Our target was a calcium-binding protein from the blood fluke Schistosoma mansoni. The site was a largely helical surface, where hydrophobic side chains lay among polar residues and neighbouring loops.

Here is the target sequence: MVNRTEAAQLLKHLDRDKSGKISSQELMEFLHTVNCPFKKEQVEKFIKQHDKDGDGQLNTDELLDVLCS

And here is the starting binder, a nanobody: EVQLLESGGGEVQPGGSLRLSCAASGFTSHYSIESWYRQAPGKQREWVSTIVTPTLTFYAESVKGRFTISRDNAKNTLYLQMSSLRAEDTAVYYCAKYIFVVDPPYDPLHIYAYWGQGTLVTVKP

Here is the predicted structure of the unmutated complex.
């Protein structure tokens, strides 16, 4: 479905501070660009489900794996 | 030439079901996000649902629990499964595809939006 290299470039762009992680705020800002009036709780739940170290953020490699699944 | 073509609309009784399809063609291999919108006569276009991944989907409150968005990657087709349809669901339904392109060397993000022509869903009173 998704070209992994292109998805990785997008995630690198979203990671504005180059931390290697995507926050709930960064993901919500991304969803806002496609005019998706989401609920914050749904985004936070998604992050919690994939957040292995419990810091409230997604490792970009983890998110890439989910996006490419 | 890129195209989005919706199908599957028609007339249905209240409580009925329909599955809308949106076939995509001509698109290059870029990351994309897909959505359904609808526009009832005399009203503004309203967001219905967005799919980011199979496990990250979003729904307007008015359709939550009744509509399901999904995608068949092999067919390059977006779906909206509608059930428990009501008269207020009567609208022209549009699919939208947002293409994200990161353009080196400056690495700016470009977002291109594409829309289908729409398919009419009529739920009888």
């Amino acid at each position: 479905m998704v070209n992994r290299t292109e998805a990785a470039q997008l995630l690198k762009h979203l990671d504005r501070d180059k931390s290697g992680k995507i926050s709930s705020q960064e993901l919500m800002e991304f969803l806002h660009t496609v005019n998706c009036p989401f609920k914050k709780e749904q985004v936070e739940k998604f992050i919690k489900q994939h957040d292995k170290d419990g810091d409230g953020q997604l490792n970009t490699d983890e998110l890439l794996d989910v996006l490419c699944s | 030439e890129v195209q989005l073509l919706e199908s599957g609309g028609g007339e249905v009784q209240p409580g009925g079901s329909l599955r809308l399809s949106c076939a995509a063609s001509g698109f290059t291999s870029h990351y994309s996000i897909e959505s359904w919108y609808r526009q009832a006569p005399g009203k503004q276009r309203e967001w219905v649902s967005t799919i980011v991944t199979p496990t990250l989907t979003f729904y307007a409150e008015s359709v939550k629990g009744r509509f399901t968005i999904s995608r068949d990657n092999a067919k390059n087709t977006l779906y909206l499964q509608m059930s428990s349809l009501r008269a207020e669901d009567t609208a022209v339904y549009y699919c939208a595809k947002y293409i994200f392109v990161v353009d080196p060397p400056y690495d700016p993000l470009h977002i291109y939006a594409y829309w289908g022509q729409g398919t009419l869903v009529t739920v009888k009173p």

Residues are numbered sequentially along each chain, without an antibody numbering scheme, and the nanobody's binding loops are called CDR1, CDR2 and CDR3. Every structure, and every rise or fall in binding, was a computed prediction that no experiment checked.

## Mutant 1: position 50

We began in CDR2 with p.Thr50Phe, and predicted affinity was lower than for the starting design. The binder's Thr50 had rested against target Cys36. The mutant could not be placed reliably on the target, perhaps because a phenyl ring needed more room than the threonine had occupied.

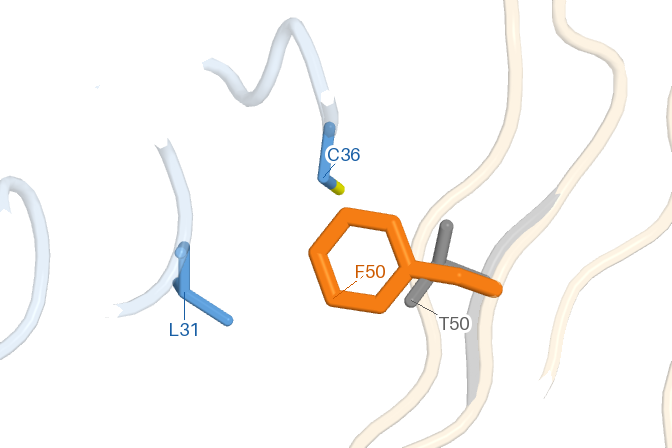
The p.Thr50Phe mutant is laid onto the earlier pose beside target Leu31 and Cys36, with the old side chain gray, the new one orange and target residues blue. Only one of the repeated predictions is pictured each time, with dashes for its possible hydrogen bonds; the text counts only contacts that most of the models share.

## Mutant 2: position 31

In CDR1, p.Tyr31Asp lowered predicted affinity. The tyrosine had lain against target Val2, Leu10, Phe30 and Leu67, a thoroughly hydrophobic patch. No dependable pose emerged with aspartate, but a short, charged side chain would probably cover that patch poorly and be costly to bury.

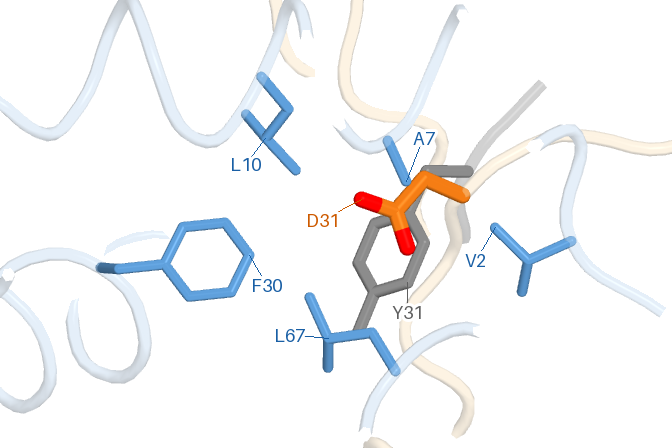
The p.Tyr31Asp mutant is overlaid on the earlier pose near target Val2, Leu10, Phe30 and Leu67.

## Mutant 3: positions 58 and 102

The pair p.Phe58Ala/p.Val102Leu left predicted affinity about the same and was not kept. In CDR2, Phe58 had touched target Leu31, Cys36, Phe38, Gln42 and Val43, whereas alanine reached only Phe38. The salt bridge from binder Glu61 to target Lys39 also disappeared.

Meanwhile, binder Thr50, Val52 and Leu56 met target Phe38, and the new CDR3 leucine extended beyond target Gln9 to Leu10 and His13. Gains and losses may have cancelled.

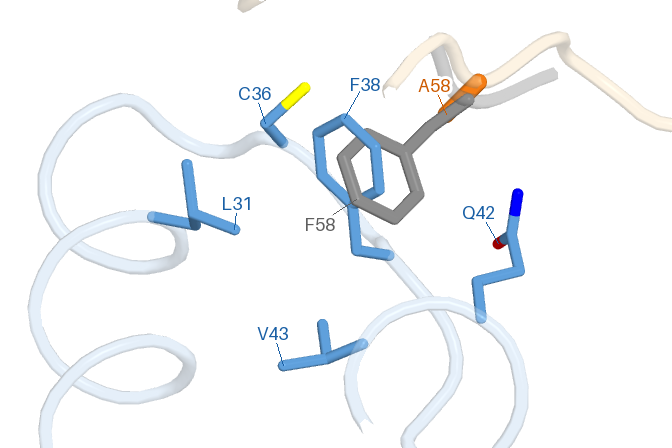
The p.Phe58Ala edit appears with target Leu31, Cys36, Phe38, Gln42 and Val43.

## Mutant 4: position 109

With p.Leu109Gly, in CDR3, predicted affinity was lower. The leucine had nestled against target Leu10 and His13, and the mutant's placement was uncertain. Glycine offers no side chain and makes a loop more flexible, either of which could have mattered.

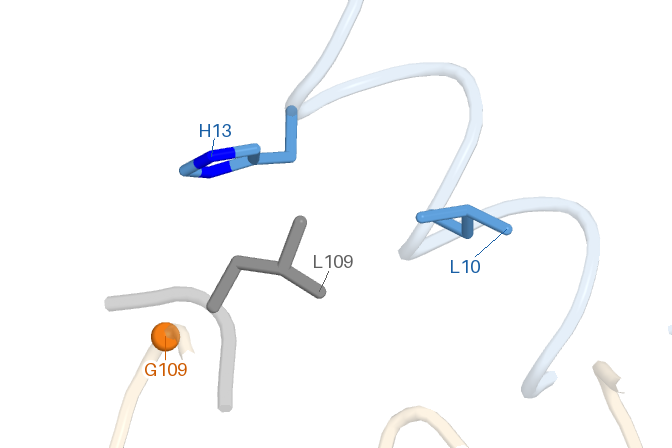
The p.Leu109Gly mutant is superimposed on the earlier pose beside target Leu10 and His13.

## Mutant 5: positions 108 and 109

Next came p.Pro108Tyr/p.Leu109Ser, which gave lower predicted affinity. In CDR3, Pro108 had only grazed target His13, while its neighbour supplied the leucine contacts we just saw. There was no trustworthy new pose. Losing the proline's rigidity or the leucine's hydrophobic surface might have hurt, but this pair could not separate the two.

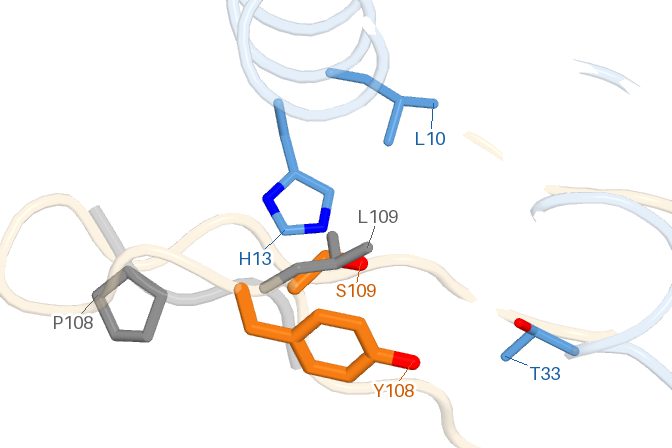
The p.Pro108Tyr/p.Leu109Ser edits are shown with target Leu10, His13 and Thr33.

## Mutant 6: position 33

Back in CDR1, p.Ile33Val gave higher predicted affinity, and this mutant became the best design so far. Valine, one carbon smaller, touched target Phe30 and Val34 just as isoleucine had, while binder Phe58 lost its contact with target Val43. Those contacts did not explain the gain, though the smaller residue may have fitted more comfortably.

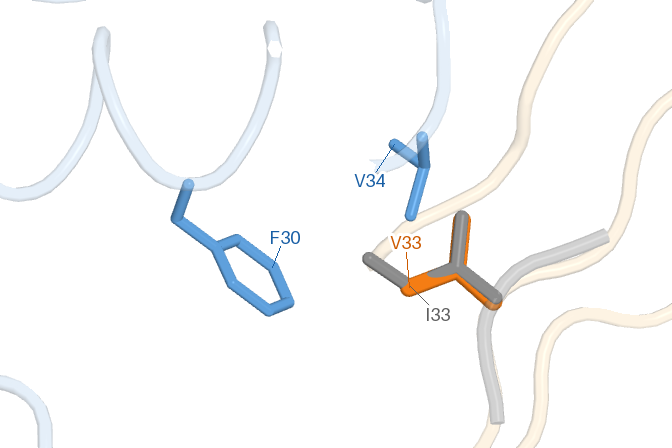
The p.Ile33Val edit is drawn beside target Phe30 and Val34.

## Mutant 7: position 53

On that new background, p.Thr53Trp made predicted affinity far lower. This CDR2 threonine had sat against target Val66 and Leu67. The mutant's binding geometry was unresolved, but a plausible reading is that tryptophan was too bulky, even among hydrophobic neighbours.

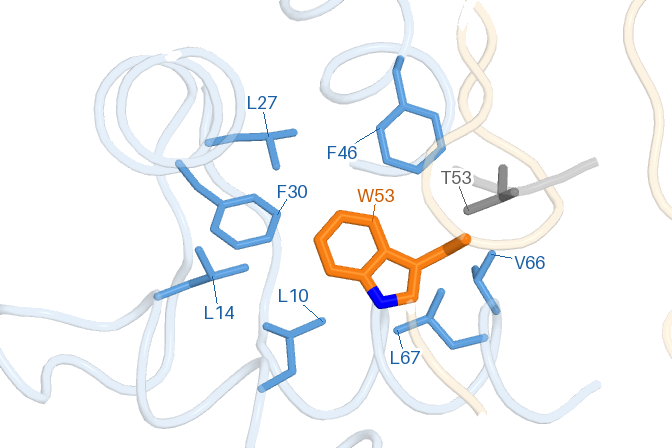
The p.Thr53Trp edit is shown among target residues including Phe30, Phe46, Val66 and Leu67.

## Mutant 8: position 109

Predicted affinity fell with p.Leu109Asn. Where leucine had met target Leu10 and His13, asparagine made no lasting contact. Hydrogen bonds were also lost between the binder's His30 side chain and target Glu6, and between the binder's Asp107 backbone and target His13. Asparagine is close to leucine in size, which suggested that hydrophobic character mattered here.

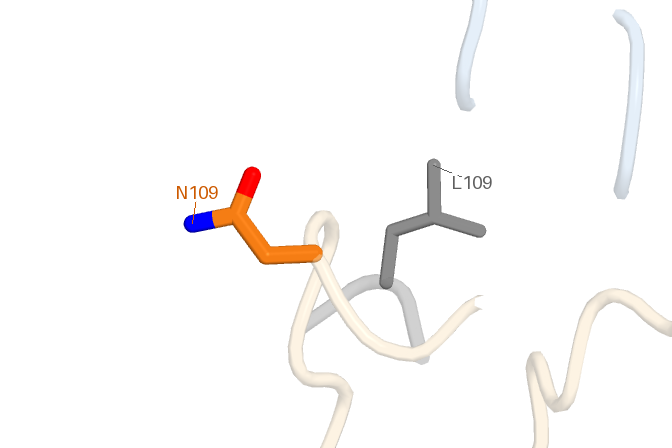
For p.Leu109Asn, the old binder is laid onto the new pose, with no target residue near enough to draw.

## Mutant 9: positions 55 and 98

The combination p.Thr55Phe/p.Tyr98Leu had far lower predicted affinity. In CDR2, Thr55 had just brushed target Phe46 and His50, and in CDR3, Tyr98 had leaned on target Val34. One edit added a ring and the other removed one. With no reliable pose and neither edit tried alone, the cause stayed open.

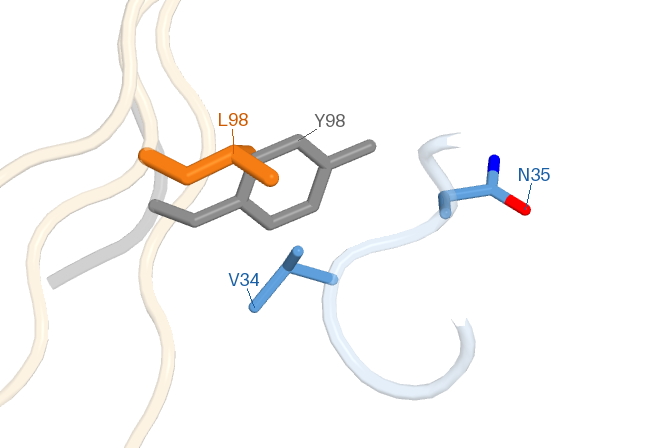
The p.Tyr98Leu edit appears next to target Val34 and Asn35.

## Mutant 10: position 58

For p.Phe58Ser, predicted affinity came out lower. The ring had spanned target Leu31, Cys36, Phe38 and Gln42; serine kept Phe38 and hydrogen-bonded to the backbone of target Pro37. Binder Thr50 and Val52 picked up nearby contacts, but binder Val33 lost target Phe30, and binder Thr53 lost target Leu67. The new interactions apparently did not repay the lost hydrophobic packing.

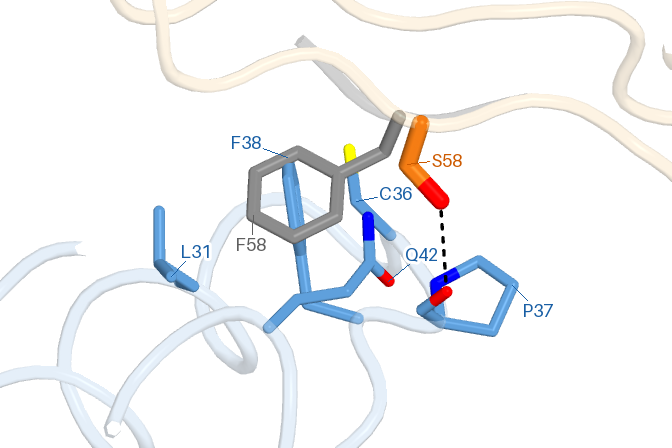
The p.Phe58Ser edit is shown with target Leu31, Cys36, Pro37, Phe38 and Gln42.

## Mutant 11: positions 31 and 109

Together, p.Tyr31Asp/p.Leu109Lys sent predicted affinity far lower. The binder's Tyr31 had been covering target Val2, Ala7, Leu10 and Leu67, and its Leu109 had adjoined target Leu10 and His13. No convincing complex was obtained, possibly because both edits brought charge to the hydrophobic surface around target Leu10.

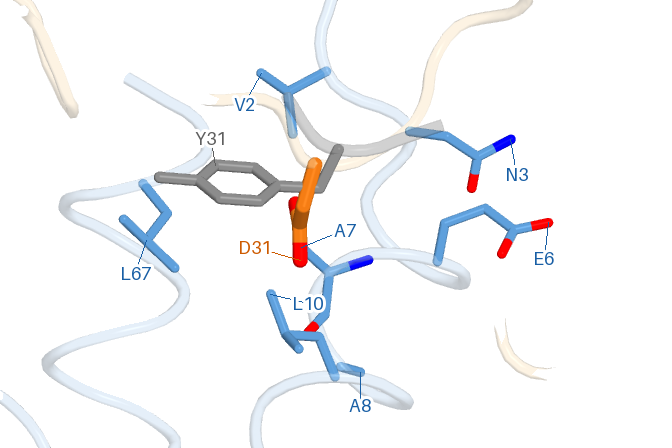
The p.Tyr31Asp edit is laid onto the earlier pose near target residues including Val2, Glu6, Ala7, Leu10 and Leu67.

## Mutant 12: positions 53 and 113

With p.Thr53Ala/p.Ala113Asp, predicted affinity was higher, and both edits joined Val33 in the best design so far. The binder's Ala53 kept threonine's contacts with target Val66 and Leu67, while position 113 in CDR3 had no persistent target contact before or after. Framework Asn73 gained a hydrogen bond to the backbone of target Ser69. A small nonpolar residue may have let CDR2 settle better, although neither edit could be credited alone.

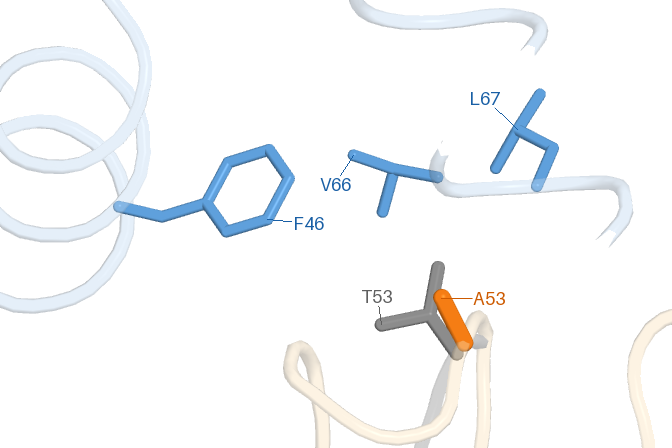
The p.Thr53Ala edit is drawn with target Phe46, Val66 and Leu67.

## Mutant 13: position 34

The CDR1 edit p.Glu34Trp raised predicted affinity and was carried forward too. Neither the glutamate nor the tryptophan made sustained contact with the target, so direct contacts offered no explanation. Framework Arg71 did gain a hydrogen bond to the backbone of target Ser69, hinting at an indirect effect on the nanobody's shape or seating.

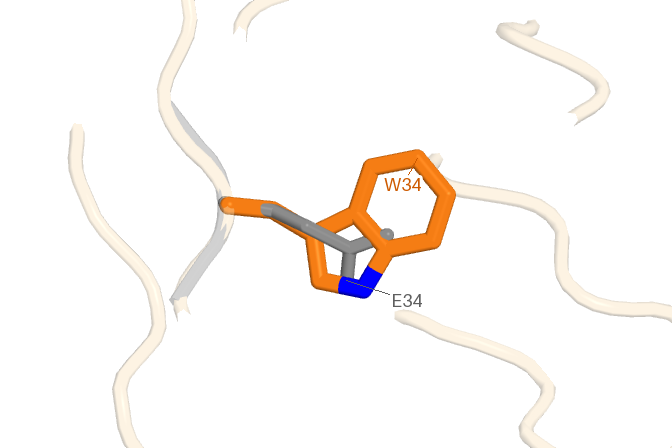
The p.Glu34Trp edit is shown with no target residue close enough to draw.

## Mutant 14: position 33

Restoring the original residue with p.Val33Ile made predicted affinity far lower than for the best design so far. Both side chains touched target Phe30 and Val34, so again the contacts did not account for the difference. Still, the predictions had now preferred valine in two different backgrounds.

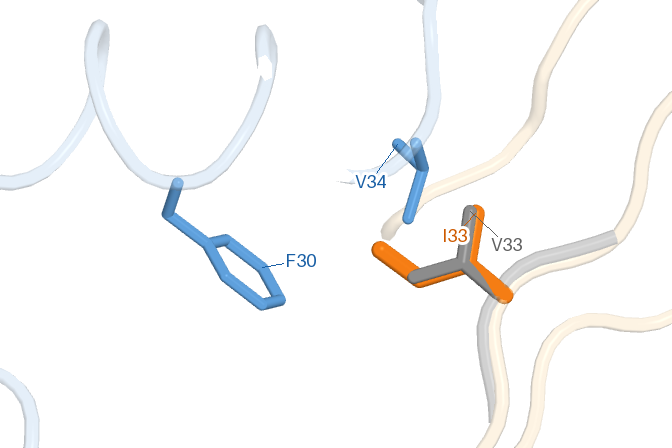
The p.Val33Ile edit appears beside target Phe30 and Val34.

## Mutant 15: position 58

Then came p.Phe58Lys, with a large drop in predicted affinity. Lysine retained target Cys36 and Phe38 and hydrogen-bonded to the Pro37 backbone, but gave up Leu31 and Gln42. Despite new contacts from binder Val52 and Thr55, the binder's Thr57 lost its backbone hydrogen bond to target Gln42, its Trp47 left target Pro37, and its Val33 left target Phe30. A charge was probably ill suited to this largely nonpolar patch.

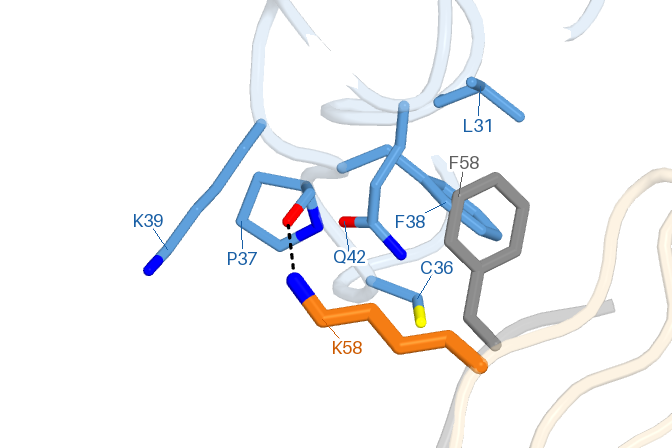
The p.Phe58Lys edit is shown among target Leu31, Cys36, Pro37, Phe38, Lys39 and Gln42.

## Mutant 16: position 58

When p.Phe58Ser was repeated on the updated background, predicted affinity was lower. Serine again bonded to the backbone of target Pro37 and kept only Phe38 of the ring's partners. Neighbouring CDR2 residues gained contacts, but binder Tyr31 lost target Ala7, and binder Val33 lost target Val34. As before, a hydrogen bond seemed a poor exchange for the ring.

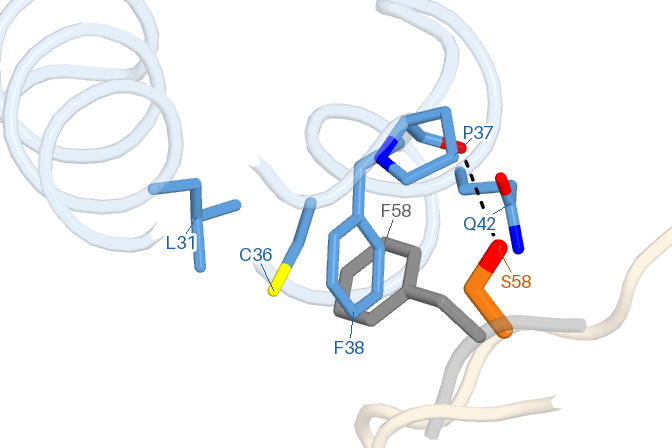
The p.Phe58Ser edit is drawn against target Leu31, Cys36, Pro37, Phe38 and Gln42.

## Mutant 17: position 102

In CDR3, p.Val102Ile left predicted affinity essentially unchanged, so valine stayed. Isoleucine preserved the contact with target Gln9 and added one with His13. Extra hydrophobic bulk against these polar residues apparently brought little benefit.

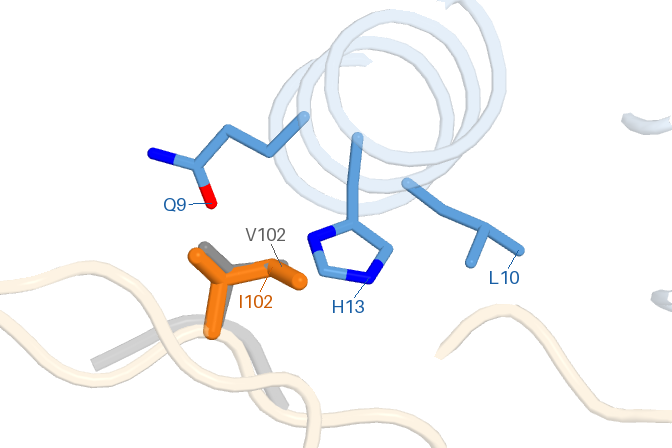
The p.Val102Ile edit appears with target Gln9, Leu10 and His13.

## What the predictions favored

The best design overall was mutant 13, carrying p.Ile33Val/p.Glu34Trp/p.Thr53Ala/p.Ala113Asp. Its predicted affinity was far higher than the starting design's, and its interface was modelled with confidence.

Here is its sequence: EVQLLESGGGEVQPGGSLRLSCAASGFTSHYSVWSWYRQAPGKQREWVSTIVAPTLTFYAESVKGRFTISRDNAKNTLYLQMSSLRAEDTAVYYCAKYIFVVDPPYDPLHIYDYWGQGTLVTVKP

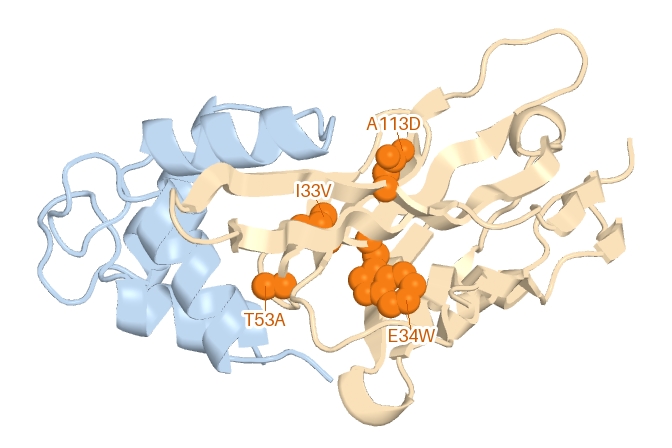
The whole final complex is shown with the target pale blue, the binder pale orange and the side chains that differ from the start as orange spheres.

So what did this target want from a binder? The predictions favored hydrophobic coverage: binder Tyr31 over target Val2, Ala7, Leu10 and Leu67; binder Leu109 against target Leu10 and His13; and binder Phe58 across target Leu31, Cys36, Phe38 and Gln42. Alanine at 58 was tolerated in the one mutant that also carried Leu102. The modelled interface also included binder Tyr98 and Phe100 around target Val34, hydrogen bonds to target Glu6, His13 and Gln42, and a salt bridge to target Lys39, though their individual worth was not tested.

Elsewhere on the binder, the predictions favored compact side chains: valine over isoleucine at 33, threonine over phenylalanine at 50, and a small residue at 53, where alanine came paired with Asp113. They also favored tryptophan at binder position 34, apparently indirectly, and showed little preference between valine and isoleucine at 102. What they advised against was a large ring at 50 or 53, aspartate at 31, a polar or charged residue at 58, and glycine or a polar residue in place of the leucine at 109.